Researcher: The target is a YjbQ family protein: MMSSVTVQTHSRVELIDVTHQLVQVLAATGVRDGVLIAFVPHTTAAVTLNENADPSVRRDLTMALNRLIPRDLPFEHAEGNSDAHTKATLVGSSVTVPVTAGRLQLGTWQGVYFCEFDGPRQRRLLVHVLTDTRP

The starting minibinder is: GGHGGDDEEEEEEEEEEEEKEENKAINKLLRRLLRNVERAIEILQQMLASGDYSEENRALLRQVIANETQNAEFLRAVLRAAEAALAAQ

Structure prediction before any mutation:
């Protein structure tokens, strides 16, 4: 089963906790056991698992990515957003979360972040829920 | 401390120490990103080995594993560079 979640971003770089939206998508499927895969169909945005209990973790990740891949590197790409493409590649375009007993198997402090690197934009997060048919 | 020149020197030493702590925190977060990708691969491999999925869903799971493997290789390269930069400070 595949669903689409709309994510509105408000700045060039923004990390948005989408865990609650994924919980709602899973609940609507009725899947008890299997896997949820969230996929970002954009080359300048990403999705990742990280701690969501302390907002400083988001700020630190943003700072770390900007320090490693500053916007002013001598990129050849004419659009001027090669830093966003590179950050999206580093972070990745999908996350995988096991489903057991109808619940996402996330750690107590773990969440799913949609990562905007070239915003503000209206973005899509594709959510695929695969059911384990084992008897 | 004092005022004037001594205050400026103390402020510079504080800024240098904060930057080193930020770089250590950066590397810690990069290691967490890599561990997330490695765990996703482990989970997907276990699901393919023990789960009962359609052929279409198995193909999708294998595609996700391939993608995450490339992400892990990239993250390892970035983390090595970041760790080398920190050690040179």
């Amino acid at each position: 089963m595949m669903s689409s979640v709309t994510v509105q971003t408000h700045s060039r770089v923004e990390l948005i906790d989408v865990t609650h939206q994924l919980v709602q998508v899973l609940a609507a499927t009725g899947v008890r056991d299997g896997v949820l895969i969230a996929f970002v169909p954009h080359t300048t945005a990403a999705v990742t698992l990280n701690e969501n209990a302390d907002p400083s973790v988001r700020r630190d990740l943003t700072m770390a990515l900007n320090r490693l891949i500053p916007r002013d590197l001598p990129f050849e790409h004419a659009e001027g957003n090669s830093d966003a493409h590179t950050k999206a590649t580093l972070v990745g375009s999908s996350v995988t979360v096991p489903v057991t007993a109808g619940r996402l198997q996330l750690g107590t402090w773990q969440g799913v972040y949609f990562c905007e690197f070239d915003g503000p934009r209206q973005r899509r997060l594709l959510v695929h829920v695969l059911t384990d048919t084992r008897p | 401390g004092g005022h004037g020149g001594d205050d400026e020197e103390e402020e510079e030493e504080e800024e240098e120490e904060e930057e080193k702590e930020e770089n250590k925190a950066i590397n810690k977060l990069l290691r967490r990103l890599l561990r997330n990708v490695e765990r996703a691969i482990e989970i997907l491999q276990q699901m393919l080995a023990s789960g009962d999925y359609s052929e279409e869903n198995r193909a999708l799971l294998r595609q996700v594993i391939a993608n995450e493997t490339q992400n892990a290789e990239f993250l390892r390269a970035v983390l090595r560079a970041a760790e080398a930069a920190l050690a040179a400070q």

Where do they meet?

Modeller: The binder's two helices cover a helical target patch, including A64, R67, L68 and L90, and strands bearing I37, S94 and L130. Its connecting loop meets target residues 130–134. Every structure and outcome here is computed, not measured.

Researcher: Binder D52 hydrogen-bonds to target D132 and T133, while binder Y53 and L60 touch target L130. Do D52→E, Y53→H and L60→N impair binding?

Modeller: Yes, predicted binding is impaired, so the start remains the running best. No reliable pose emerges to explain why.

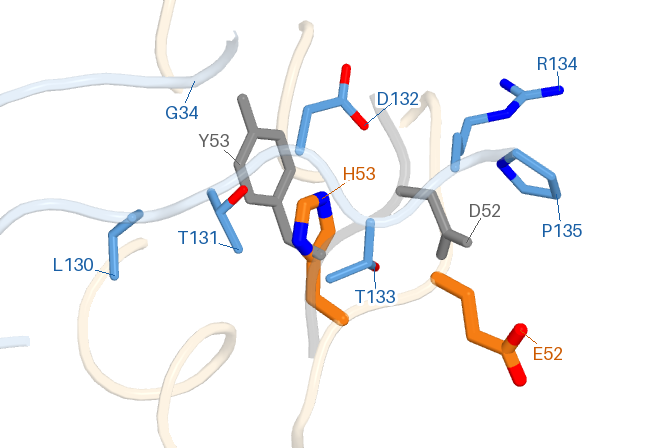
D52→E and Y53→H near target L130, D132 and T133, with old side chains gray, new ones orange and target residues blue. Throughout, dashed lines are the polar contacts of just the one model drawn; only those that persist from model to model count as bonds in the text.

Researcher: Binder I26 touches target A64 and R67, V64 touches target I37, and E68 hydrogen-bonds to target S94. How do I26→V, V64→L and E68→H look?

Modeller: Unremarkable, with predicted binding about unchanged, so none is kept. Those contacts survive, and V26 adds target L68, perhaps offsetting packing lost elsewhere.

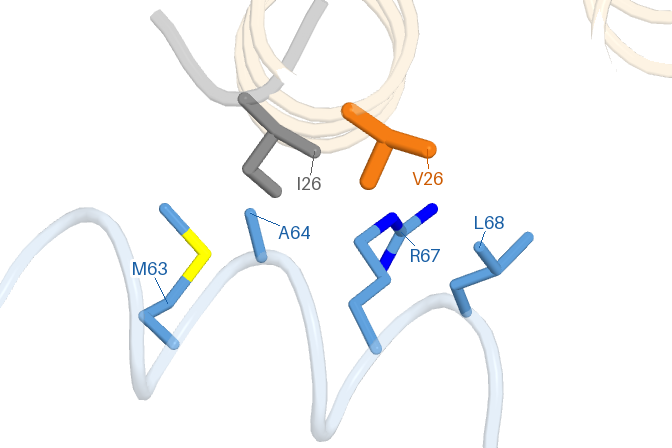
I26→V beside target A64, R67 and L68.

Researcher: Binder Y53 lies against target L130, T131 and D132, N57 touches target L130, and E83 has no lasting contact. Claim: Y53→F, N57→D and E83→Q leave binding about equal. True or false?

Modeller: False; this design is predicted to bind far better and becomes the running best. These positions keep their partners, while binder M47 gains target G34 and binder L29 loses target L61. Shedding the tyrosine hydroxyl may suit the nonpolar surface, but no mutation is isolated.

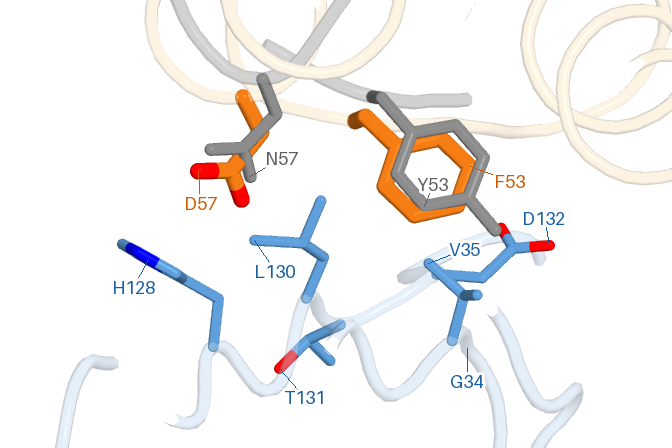
Y53→F and N57→D near target G34, L130 and D132.

Researcher: Binder L30 now rests on target L90. What does L30→W do to the strength of the complex?

Modeller: It greatly weakens the modelled complex and is dropped. The binder cannot be placed reliably; tryptophan is probably too bulky for this hydrophobic spot.

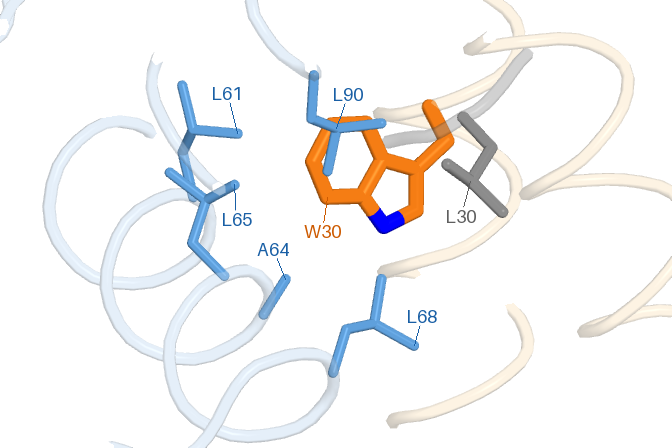
L30→W among target L65, L68 and L90.

Researcher: Binder S50's backbone hydrogen-bonds to target R134, and L60 touches target H128 and L130. Would S50→Y and L60→P hurt the grip?

Modeller: Yes, predicted binding falls sharply, and both are discarded. Y50 only grazes target R134, and P60 has no steady partner. Proline may also disrupt the second helix.

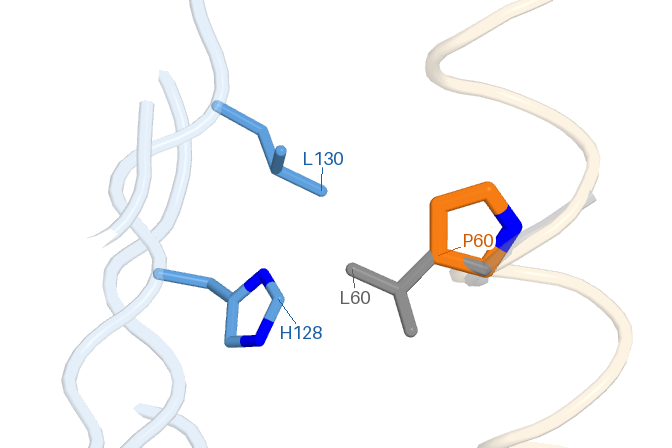
L60→P beside target H128 and L130.

Researcher: Binder D57 touches target L130. Does D57→I impair binding?

Modeller: Yes, severely in the prediction, so D57 stays. No dependable pose results. This position may prefer a small polar side chain despite its leucine neighbour.

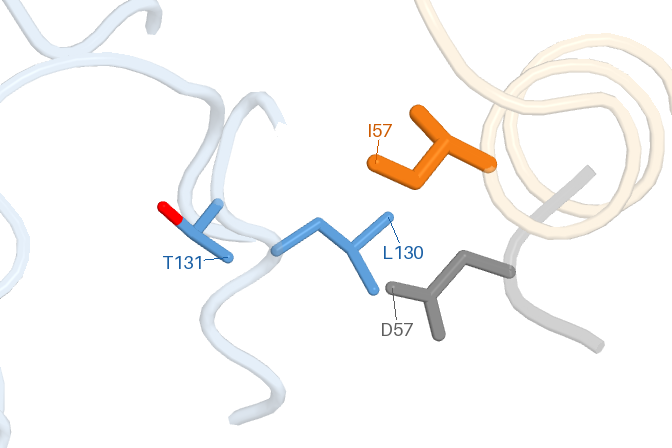
D57→I beside target L130 and T131.

Researcher: Binder L30 meets target L90, L60 meets target H128 and L130, and E68 bonds to target S94. How do L30→F, L60→H and E68→L look?

Modeller: Poor; expected binding deteriorates greatly, and none is kept. The pose is uncertain, so crowding at position 30 and a lost hydrogen bond are only possibilities.

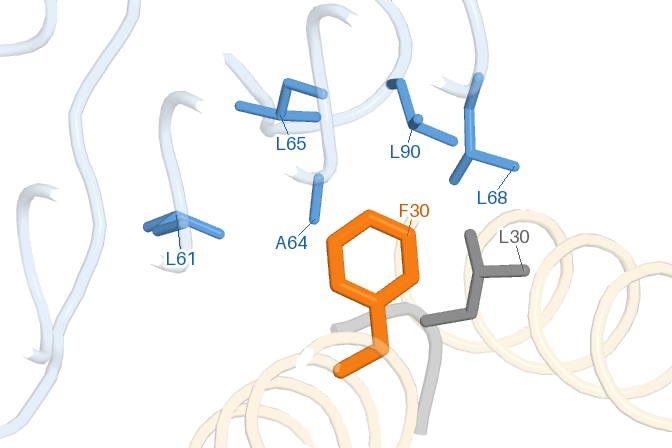
L30→F among target L65, L68 and L90.

Researcher: Binder L29 touches target A64 and L65. Claim: the L29→V design and the running best bind about equally. True or false?

Modeller: False; it is predicted to bind better and becomes the running best. V29 sits against target D60, L61 and A64, though binder M47 loses target G34. The shorter hydrophobic side chain probably fits this helix more comfortably.

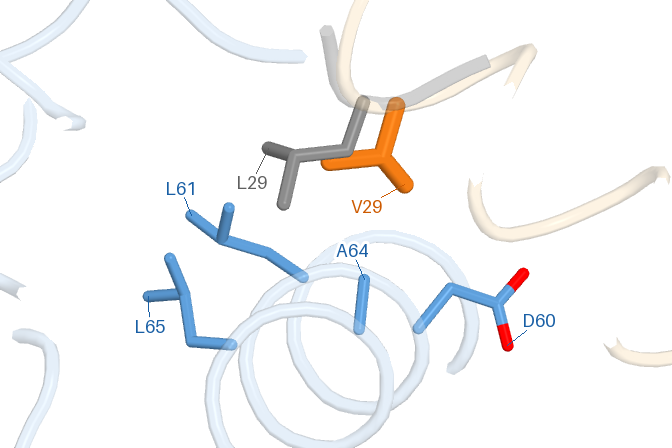
L29→V near target D60, L61 and A64.

Researcher: Binder I26 touches target A64, R67 and L68, while binder D52 and F53 hold target residues 130–134. What do I26→F, D52→Q and F53→M do to the complex?

Modeller: They are predicted to weaken it greatly and are dropped. There is no trustworthy pose; crowding at 26 or a disturbed loop could contribute.

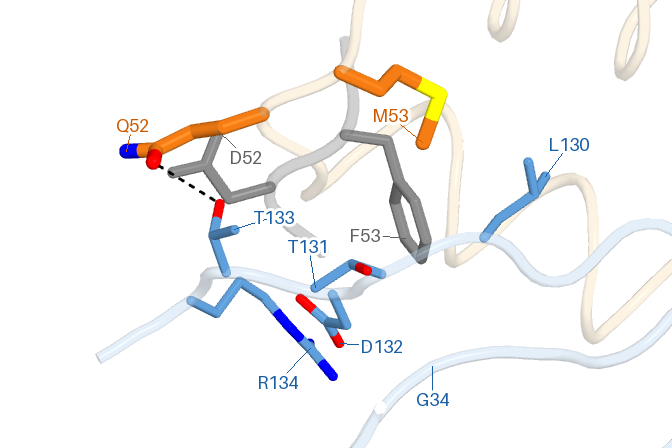
D52→Q and F53→M near target L130, D132 and T133.

Researcher: Binder A25 grazes target M63, L30 touches target L68 and L90, and E68 bonds to target S94. Would A25→G, L30→F and E68→V hurt the grip?

Modeller: Yes, computed binding is much weaker, so the running best stands. The binder shifts: G25 has no steady contact, F30 keeps only target L90, and V68 cannot make the hydrogen bond. Glycine may also loosen the helix.

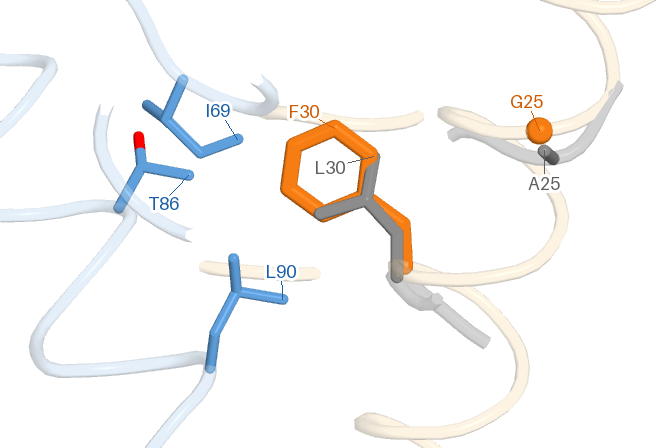
L30→F and A25→G with target I69, T86 and L90, the old binder overlaid on the new pose.

Researcher: Binder V29 touches target D60, L61 and A64, L33 touches target V91, and D52 bonds to target D132 and T133. Do V29→K, L33→S and D52→G impair binding?

Modeller: Yes, predicted binding suffers heavily, and none is kept. No convincing pose appears. Losing hydrophobic packing and the aspartate side chain could both matter.

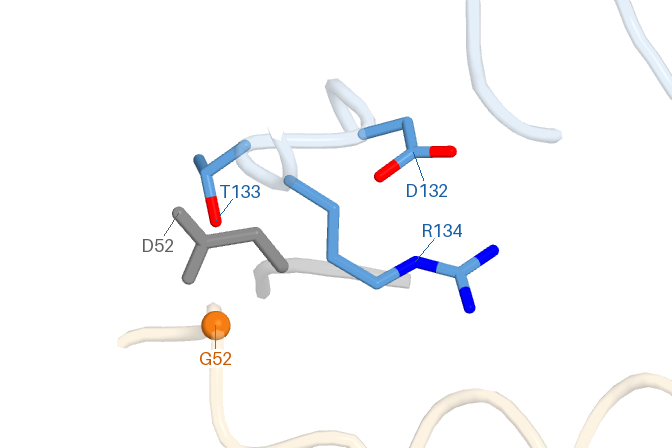
D52→G beside target D132, T133 and R134.

Researcher: Binder A25 only brushes target M63, and N71 has no steady partner. How do A25→I and N71→L look?

Modeller: Promising: predicted binding improves, and both carry forward. I25 lies against target D60 and M63, while L71 lightly touches target residues 89–92. Either may help by adding nonpolar surface where there was little contact.

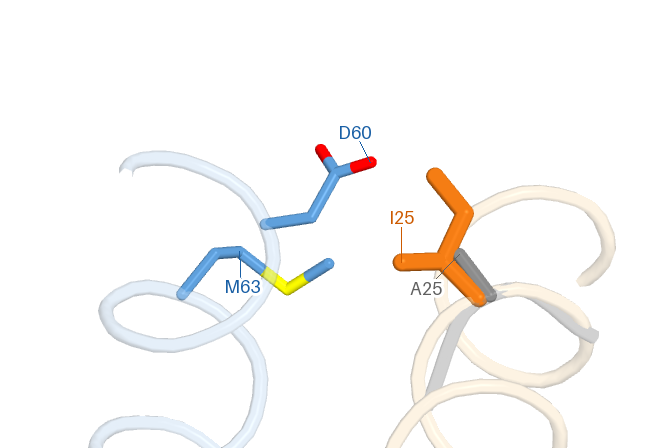
A25→I beside target D60 and M63.

Researcher: Binder R32 skims target N50 and V57, and L33 skims target T48, L90 and V91. Claim: R32→Q with L33→F leaves binding about equal. True or false?

Modeller: True, as modelled, so neither is adopted. Q32 grazes target N50, and F33 settles against target L61, L65 and V91. The contacts don't explain why this added packing brings no gain.

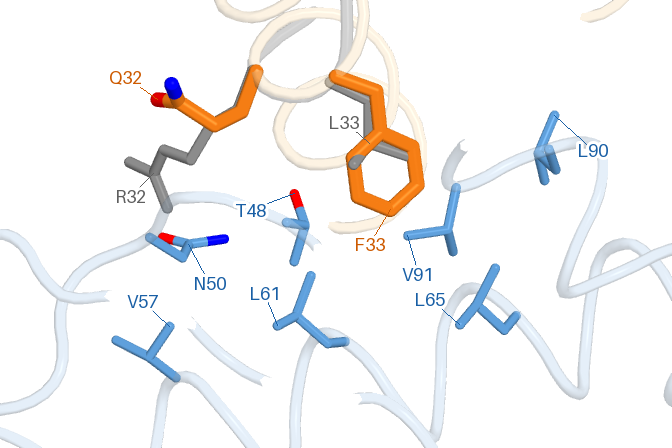
L33→F and R32→Q near target N50, L61, L65 and V91.

Researcher: Binder N23 has no steady contact, I26 touches target A64, R67 and L68, and binder L61 touches target L130. What do N23→L, I26→T and L61→M do to the complex?

Modeller: They strengthen it in the prediction, giving a new running best. L23 reaches target R67, T26 keeps target A64 and L68, and M61 keeps target L130. Binder L44 also gains target V35. Leucine may suit the arginine's nonpolar stem, though the credit cannot be divided.

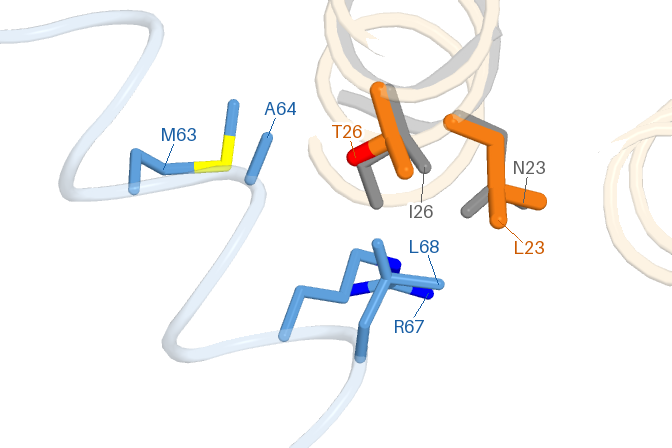
I26→T and N23→L near target A64, R67 and L68.

Researcher: Binder T26 touches target A64 and L68, I43 touches target T96 and P98, and D57 touches target L130. Would T26→I, I43→K and D57→H hurt the grip?

Modeller: Yes, binding is expected to weaken, so none is kept. K43 loses target T96, while H57 keeps target L130. I26 regains target R67, but that arginine loses binder L23 and its salt bridge to binder E19, possibly a poor trade.

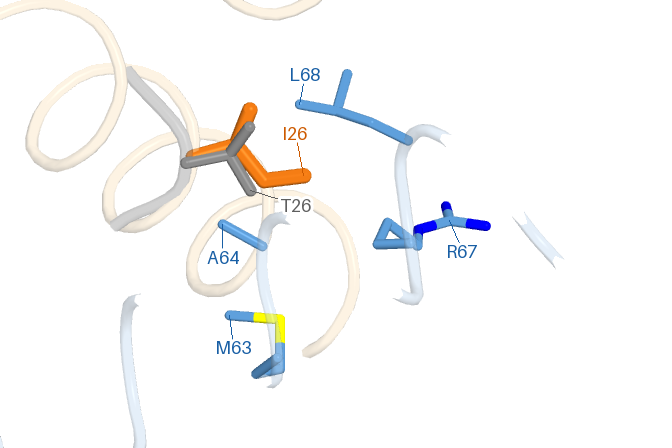
T26→I beside target A64, R67 and L68.

Researcher: Binder R32 skims target N50 and V57, F53 covers target G34 and residues 130–132, and L71 brushes target residues 89–92. Do R32→N, F53→V and L71→M impair binding?

Modeller: Yes, modelled binding is impaired, and they are dropped. All three make only glancing contacts, while binder L60 loses target L130 and binder V64 loses target I37. Valine is probably too small to replace the ring, although its effect is not isolated.

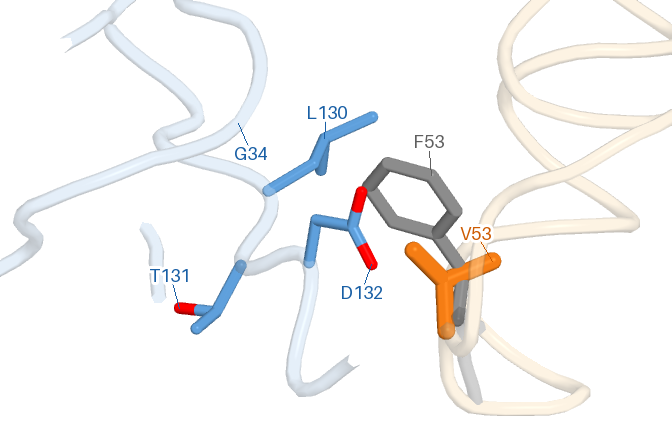
F53→V near target G34, L130 and D132.

Researcher: Which design is best overall?

Modeller: It carries N23→L, A25→I, I26→T, L29→V, Y53→F, N57→D, L61→M, N71→L and E83→Q. It has a confidently modelled interface and is predicted to bind far better than the start: GGHGGDDEEEEEEEEEEEEKEELKITNKVLRRLLRNVERAIEILQQMLASGDFSEEDRALMRQVIANETQLAEFLRAVLRAAQAALAAQ

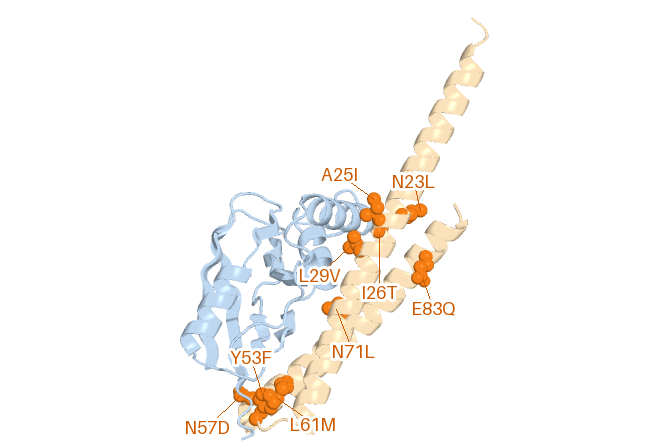
The final complex, with the target pale blue, the binder pale orange and side chains changed from the start as orange spheres.

Researcher: What does this target want from a binder?

Modeller: Against the target's helices, the predictions favor modest, mostly hydrophobic side chains: binder L23, I25, T26, V29 and L30, with binder E19 and E22 pairing with target R67. Across the strands, they favor nonpolar binder I43, L44, M47, L60, M61 and V64, plus a hydrogen-bonding residue at 68 for target S94. Around target residues 130–134, they favor binder D52 for hydrogen bonds, aromatic F53 for packing and a small polar D57.

The clearest things to avoid are tryptophan at binder position 30 and isoleucine at 57, each predicted to be very costly alone. Less certainly, because the mutations come in groups, the predictions disfavor phenylalanine at 30, replacing D52, shrinking F53, proline or polar residues at 60, and nonpolar residues at 68.